User: The target is an endonuclease domain-containing protein from Bifidobacterium, possibly just one domain of it: MSDHHVREYDLANTGRARALRRDMTPWERKLWYRFLTGRTPRWRRQKPIGRYIVDFYCAKARLVVELDGGGHYTGGQRVRDEERTRVLEERGMMVVRFANNQVDRMFDAVCARIEQVVRERLAGI

The starting nanobody is: QVKLEESGGGLVQAGRSLRLSCAASEHLFSLDVMGWFRQAPGKERESVAVIFIKDGFKSYADSVKGRFTISRDNAKKTLYLQMNSLKPEDTAVYYCAASTLRNPEADSWGQGTQVTVSS

Computed backbone of the complex, before any changes:
């Protein structure tokens, strides 16, 4: 049967990746528009990386930020999330996750945390 | 859900210090983020200080930077807020809160402890 598991560069080049960028959650919109957009180094939203589309990505720091809602931790999704993180880390990326309610109630701390991680990645290594 | 209980509030003269404690019902390393929040009469609850438990990164509201310090004692399952150089504007009910990625839609909150700073 088909081996149509989405190929890495096929996903990166499709209009589906652009369409997915339009459907941010309220917490993703808050983080993007209030903090990430326009910063240096540059951030991308809903960036295809391999077979995955990550919420936010800073290429210079090789840093992925993802926001998790309740659905990410129900059933077998924890196992798939761990595999996703491992695959991204094998590609040299660091993955940092925040819960939606942390973005809602602890926004400044989330932003400060992201800034700290970017600084550390750029400085070391 | 973790249960949180604040203590150490009271009436204190401006310029003095106070330390708040928050006892947790489970080991702190089972949590992702803990913090102190405060709510003055007629105002919205605001974040005061937050600690990311795994690596100890701390973040403070601008109004308390340099005066307040968040810390923890893992053996006692306790979070602290050291409040120095207190001002009347610091008067509020102070709440301890915790968040986890395991329960990302619900924070845990204590009952609050009153801090009153007189001039």
């Amino acid at each position: 049967m088909s081996d149509h598991h989405v190929r890495e560069y096929d996903l990166a080049n499709t209009g589906r990746a652009r369409a997915l960028r339009r459907d941010m959650t309220p917490w993703e919109r808050k983080l993007w528009y209030r903090f990430l957009t326009g910063r240096t180094p540059r951030w991308r939203r809903q960036k295809p990386i391999g077979r995955y589309i990550v919420d936010f990505y800073c290429a210079k720091a090789r840093l992925v930020v993802e926001l998790d809602g309740g659905g990410h931790y129900t059933g077998g999704q924890r196992v798939r999330d761990e595999e996703r993180t491992r695959v991204l880390e094998e590609r040299g990326m660091m993955v940092v996750r925040f819960a939606n309610n942390q973005v809602d109630r602890m926004f400044d701390a989330v932003c400060a945390r992201i800034e700290q991680v970017v600084r550390e990645r750029l400085a070391g290594i | 859900q973790v249960k949180l209980e604040e203590s150490g509030g009271g009436l204190v003269q401006a310029g003095r210090s106070l330390r708040l404690s928050c006892a947790a019902s489970e080991h702190l390393f089972s949590l992702d983020v803990m913090g102190w929040f405060r709510q003055a009469p007629g105002k919205e609850r605001e974040s005061v200080a937050v600690i990311f438990i795994k690596d100890g990164f701390k973040s403070y509201a601008d109004s308390v930077k340099g005066r307040f310090t968040i810390s923890r004692d893992n053996a006692k399952k306790t979070l602290y807020l050291q409040m120095n150089s207190l001002k009347p504007e610091d008067t509020a009910v102070y709440y301890c809160a915790a968040s986890t990625l395991r329960n990302p839609e619900a924070d845990s909150w204590g009952q609050g402890t009153q801090v009153t700073v007189s001039s």

Where does it sit?

Reply: It lies against a mostly helical surface running from target Asn101 to Gln116, along with nearby strand and loop residues such as Phe98, Gly70 and Tyr73. Numbering is sequential along each chain, rather than following an antibody scheme. All structures and binding outcomes here come from computation, not experiment. Each variant is compared with the template, the best design so far.

User: What happens with Phe57Tyr + Ser99Ala, in CDR2 and CDR3?

Reply: Computed binding goes down sharply. In the template, Phe57 rests against target Ala112, Arg113 and Gln116, and Ser99 hydrogen-bonds to target Gln102. The variant has no reliable pose. An added hydroxyl at one position or a missing one at the other could be responsible, and the pair doesn't tell us which.

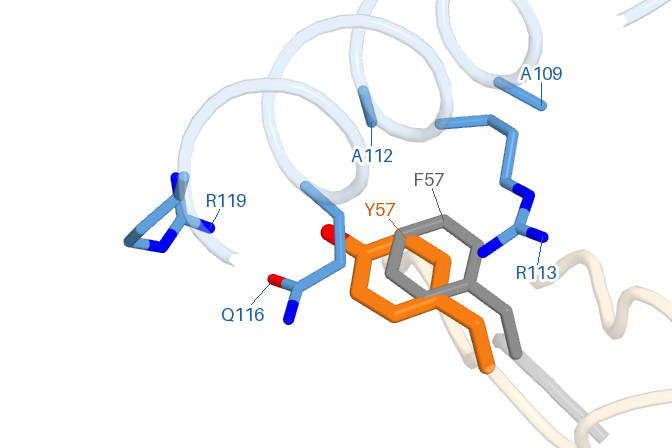
Phe57Tyr near target Ala112, Arg113 and Gln116, with the old side chain in gray, the new one in orange and target residues in blue. Each close-up shows one of several predicted models, with close polar atoms joined by dashes; the text goes by what most predictions agree on, which may be fewer bonds.

User: And Glu105Tyr, in CDR3?

Reply: It is expected to enhance affinity. The glutamate touches only target Gly70, whereas the tyrosine lies against Asp68, Gly69, Gly70, Tyr73 and Ala99. Glycines leave backbone exposed, which probably suits a flat ring, and removing a negative charge near Asp68 may help. Binder Phe37 also gains contact with target Arg105, and binder Ser47 and Phe52 with target Met106. This variant becomes the template.

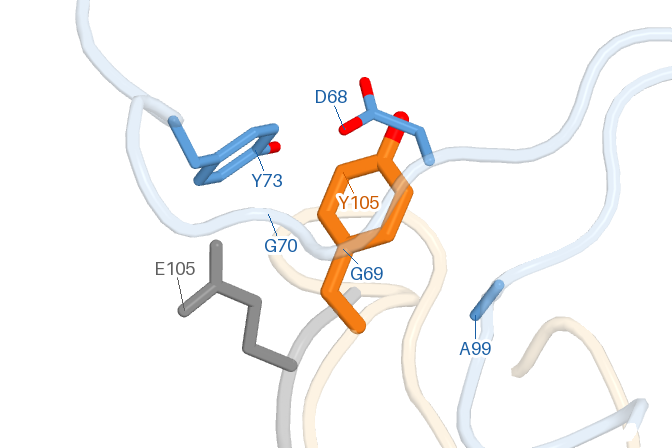
Glu105Tyr with target Asp68, Gly69, Gly70, Tyr73 and Ala99, the old binder overlaid on the new pose.

User: What about Asp107Leu, further along CDR3?

Reply: Computed binding is essentially unchanged. The aspartate hydrogen-bonds to target Asn101 and forms a salt bridge with Arg105. Leucine gives up both and nestles against Arg105 and Met106, while binder Ser47 and Phe52 lose touch with Met106. Nonpolar contact seems to offset the lost polar bonds. The template keeps Asp107.

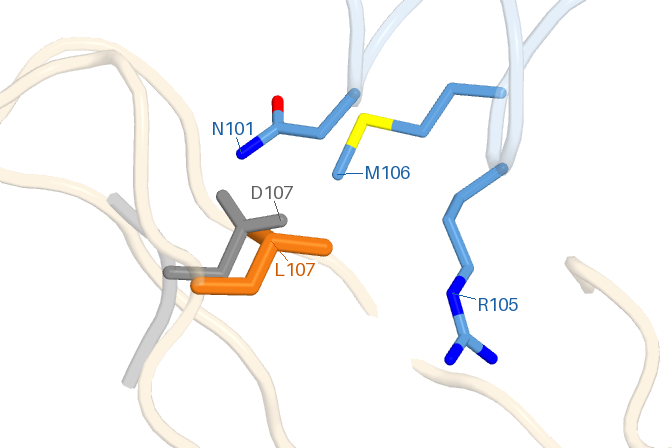
Asp107Leu beside target Asn101, Arg105 and Met106.

User: How does Phe57Glu fare?

Reply: A large reduction in affinity is predicted, and the complex can no longer be modelled with confidence. Glutamate might look like a partner for target Arg113, but it removes the ring covering Ala112, Arg113 and Gln116. That surface probably matters more than an extra charge.

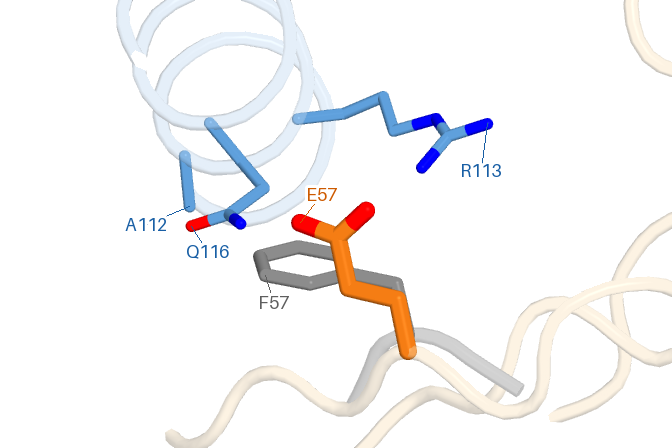
Phe57Glu near target Ala112, Arg113 and Gln116, the variant overlaid on the earlier design's pose.

User: Next door, what does Lys58Thr do?

Reply: It leaves computed binding about level. Neither side chain makes steady contact with the target. Binder Phe52 loses its contact with target Ala109 at no evident cost, and the substitution isn't kept.

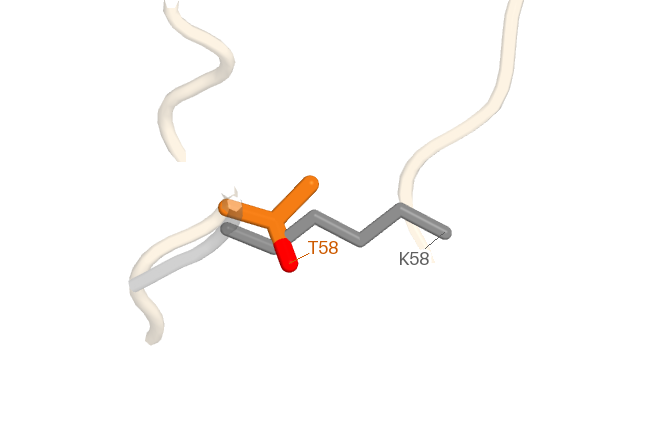
Lys58Thr, with no target residue close enough to be drawn.

User: What of Asp55Asn, also in CDR2?

Reply: This is expected to reduce affinity greatly. Asp55 forms a salt bridge with target Arg113, which asparagine only grazes. The two side chains are nearly the same size, so the lost charge is the likely cause. The contacts that binder Phe37, Ser47 and Phe52 gained with Glu105Tyr also disappear.

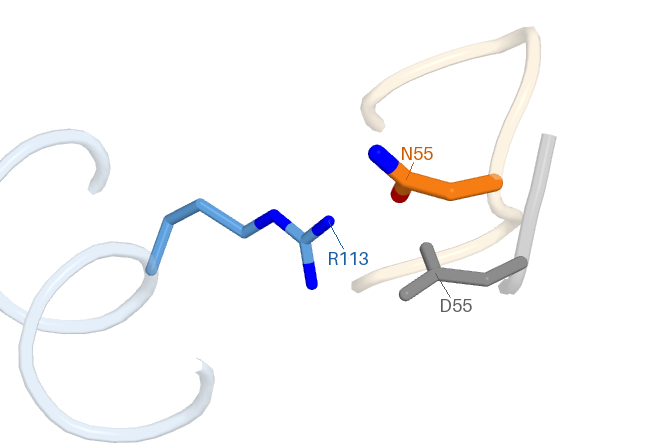
Asp55Asn beside target Arg113.

User: And Ser59Ala?

Reply: No real change in affinity is predicted. Both residues sit against target Ala109, so the hydroxyl appears dispensable. The template stays as it is.

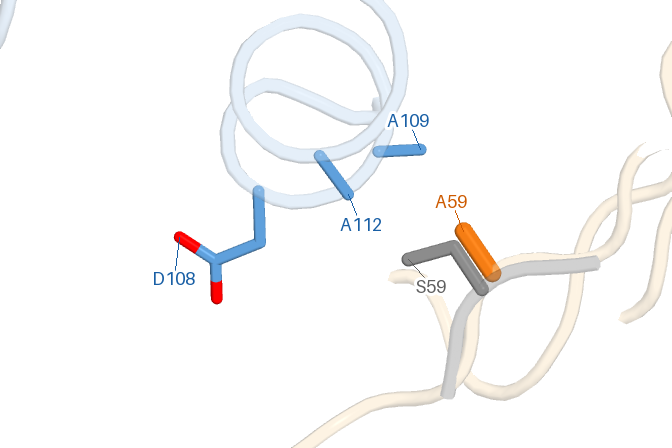
Ser59Ala near target Asp108, Ala109 and Ala112.

User: What follows from Phe52Glu, in CDR2?

Reply: Computed binding goes down steeply. Phe52 fits among target Phe98, Met106, Ala109 and Arg113, and with glutamate no dependable pose emerges. Burying a charge in this largely nonpolar patch is probably costly, even with an arginine at its edge.

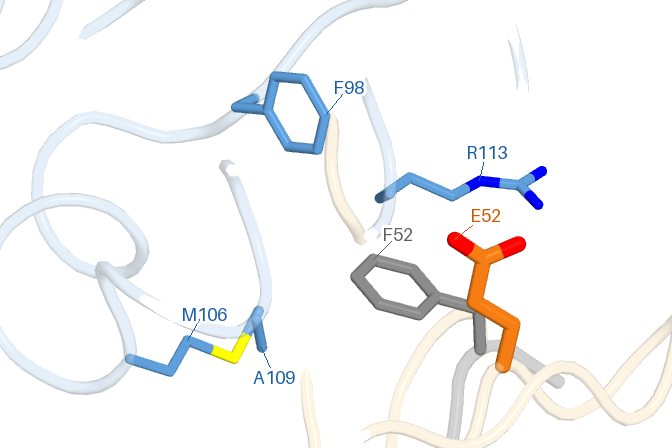
Phe52Glu near target Phe98, Met106, Ala109 and Arg113, the variant overlaid on the earlier design's pose.

User: Back in CDR3, what about Pro104Asp?

Reply: It is expected to reduce affinity. The proline only brushes target Ala99 and Gln102, and the aspartate has no lasting contact, so direct interactions explain little. The surroundings shift: binder Val33 and Ser99 gain contact with target Gln102, and binder Leu101 with target Ala99, but Tyr105 leaves target Tyr73, and Ser47 and Phe52 leave target Met106. Proline's rigidity may help shape the loop, and it stays.

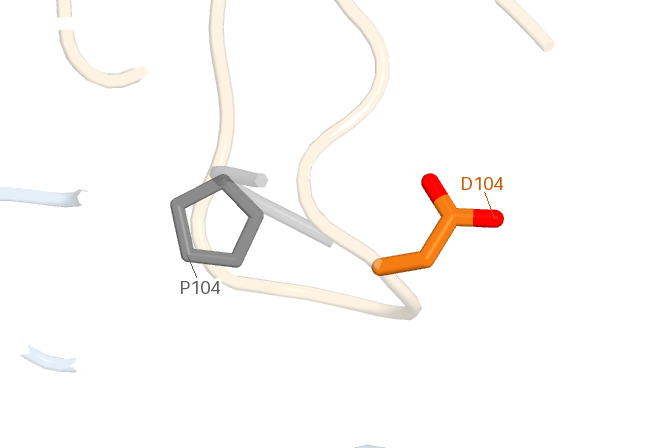
Pro104Asp, the old binder overlaid on the new pose, with no target residue close enough to be drawn.

User: What does Val33Ala + Asp107Leu do, in CDR1 and CDR3?

Reply: Computed binding goes up. Ala33 touches target Met106, as the valine does. Leu107 trades the aspartate's polar bonds for packing against target Asn101, Arg105 and Met106. Binder Ser99 gains hydrogen bonds to target Asn101 and Gln102, and Phe52 reaches target Val110. Binder Ser47 and Phe52 lose target Met106, and Tyr105 loses target Asp68.

Asp107Leu alone is neutral, so Val33Ala seems to contribute, perhaps by letting the surfaces settle closer. Without a variant carrying only Val33Ala, we can't say whether it needs the leucine. Both substitutions enter the template.

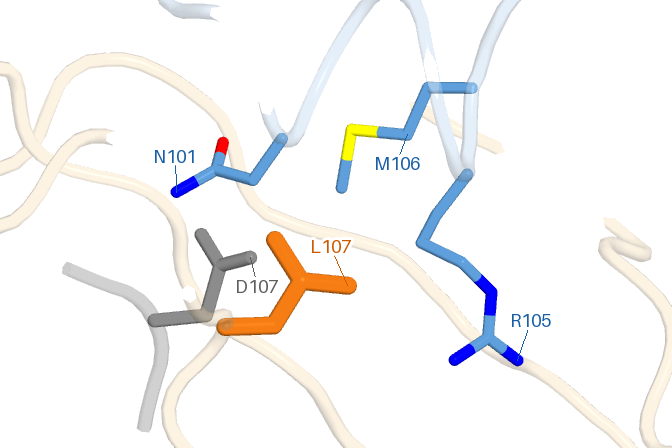
Asp107Leu, one of the pair, with target Asn101, Arg105 and Met106.

User: And Ala106Thr, in CDR3?

Reply: Computed binding holds steady. Either residue hydrogen-bonds to target Asn101 through its backbone, which likely explains why the side chain makes little difference. Alanine stays.

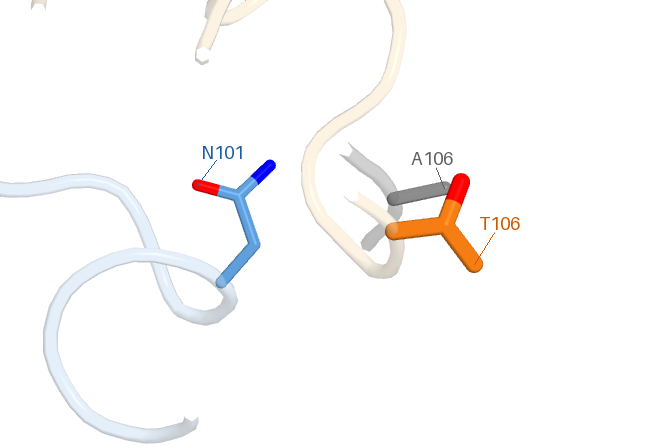
Ala106Thr beside target Asn101.

User: How about Phe29Ser, in CDR1?

Reply: Expected affinity is about the same. Neither the ring nor the serine engages the target consistently, so this phenylalanine appears to lie outside the interface. The template is unchanged.

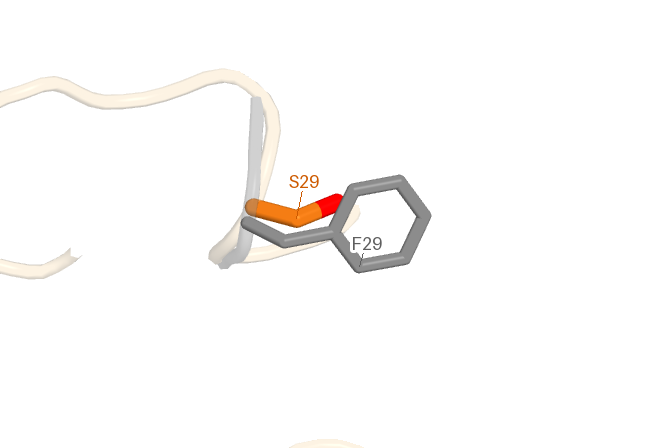
Phe29Ser, with no target residue close enough to be drawn.

User: What happens with Phe52Lys?

Reply: Computed binding goes down a long way. In this template the ring contacts target Phe98, Ala109, Val110 and Arg113, and the lysine variant has no trustworthy pose. Since both charge signs fare badly here, the likely problem is losing a bulky hydrophobic group from a nonpolar patch.

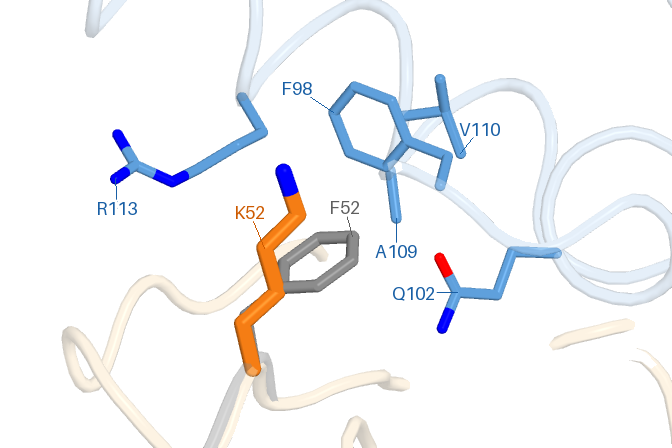
Phe52Lys near target Phe98, Gln102, Ala109, Val110 and Arg113, the variant overlaid on the earlier design's pose.

User: And Lys54Ser, in CDR2?

Reply: It has no clear effect on predicted affinity. The lysine has no stable contact, while serine hydrogen-bonds to target Arg113. That bond may add little because binder Asp55 already pairs with the arginine. Lysine is retained.

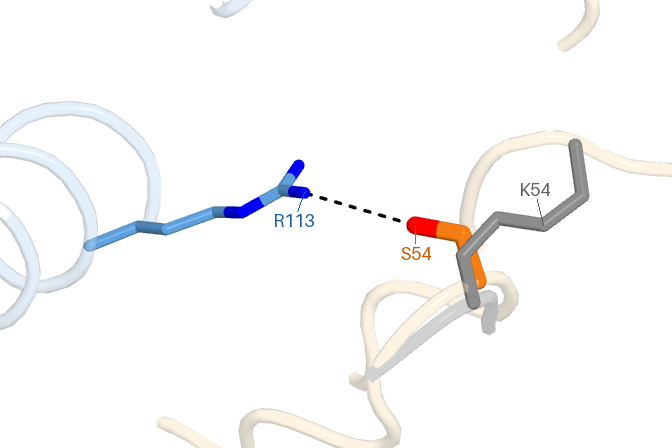
Lys54Ser beside target Arg113.

User: What about Asn103Asp, in CDR3?

Reply: Computed binding stays where it is. The backbone hydrogen bond to target Asn101 persists with either side chain, and the substitution isn't carried forward.

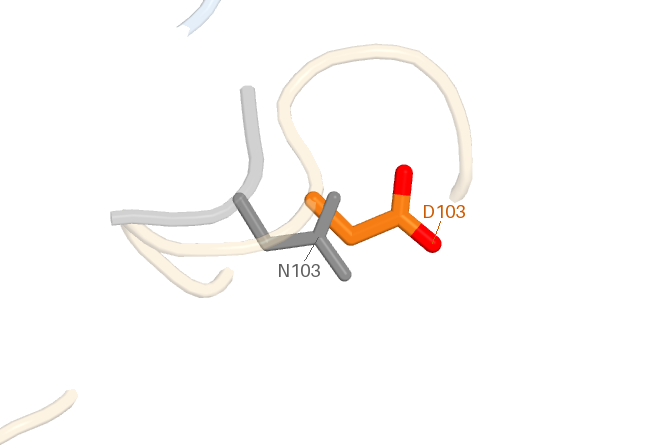
Asn103Asp, with no target residue drawn.

User: Which design comes out best overall?

Reply: The one carrying Val33Ala + Glu105Tyr + Asp107Leu, which has a confidently modelled interface and is expected to enhance affinity over the start: QVKLEESGGGLVQAGRSLRLSCAASEHLFSLDAMGWFRQAPGKERESVAVIFIKDGFKSYADSVKGRFTISRDNAKKTLYLQMNSLKPEDTAVYYCAASTLRNPYALSWGQGTQVTVSS

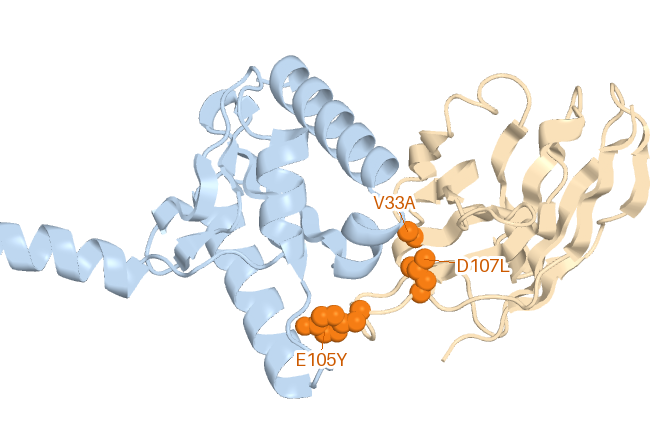
The whole final complex, with the target in pale blue, the binder in pale orange and side chains that differ from the start as orange spheres.

User: So what does this target want from a binder?

Reply: In CDR2, the predictions favor Phe52 on the nonpolar patch around target Phe98, Ala109 and Val110, Phe57 over target Ala112, Arg113 and Gln116, and a negative charge at binder position 55 for target Arg113.

In CDR3, they favor Pro104 and a tyrosine at 105, which in the final model lies against target Trp27 and Gly69 and hydrogen-bonds to the Gly69 backbone. Target Asn101 is held by Ser99 and the backbone of binder residues 103, 104 and 106. Around target Arg105 and Met106, they favor a small Ala33 together with a nonpolar Leu107, alongside framework Phe37 and Trp109.

Binder positions 29, 54, 58, 59, 103 and 106 tolerate the substitutions tried, without predicted gain. The models argue against replacing the ring at 52 or 57 with a charged side chain, neutralizing Asp55, swapping Pro104 for aspartate, or combining Phe57Tyr with Ser99Ala.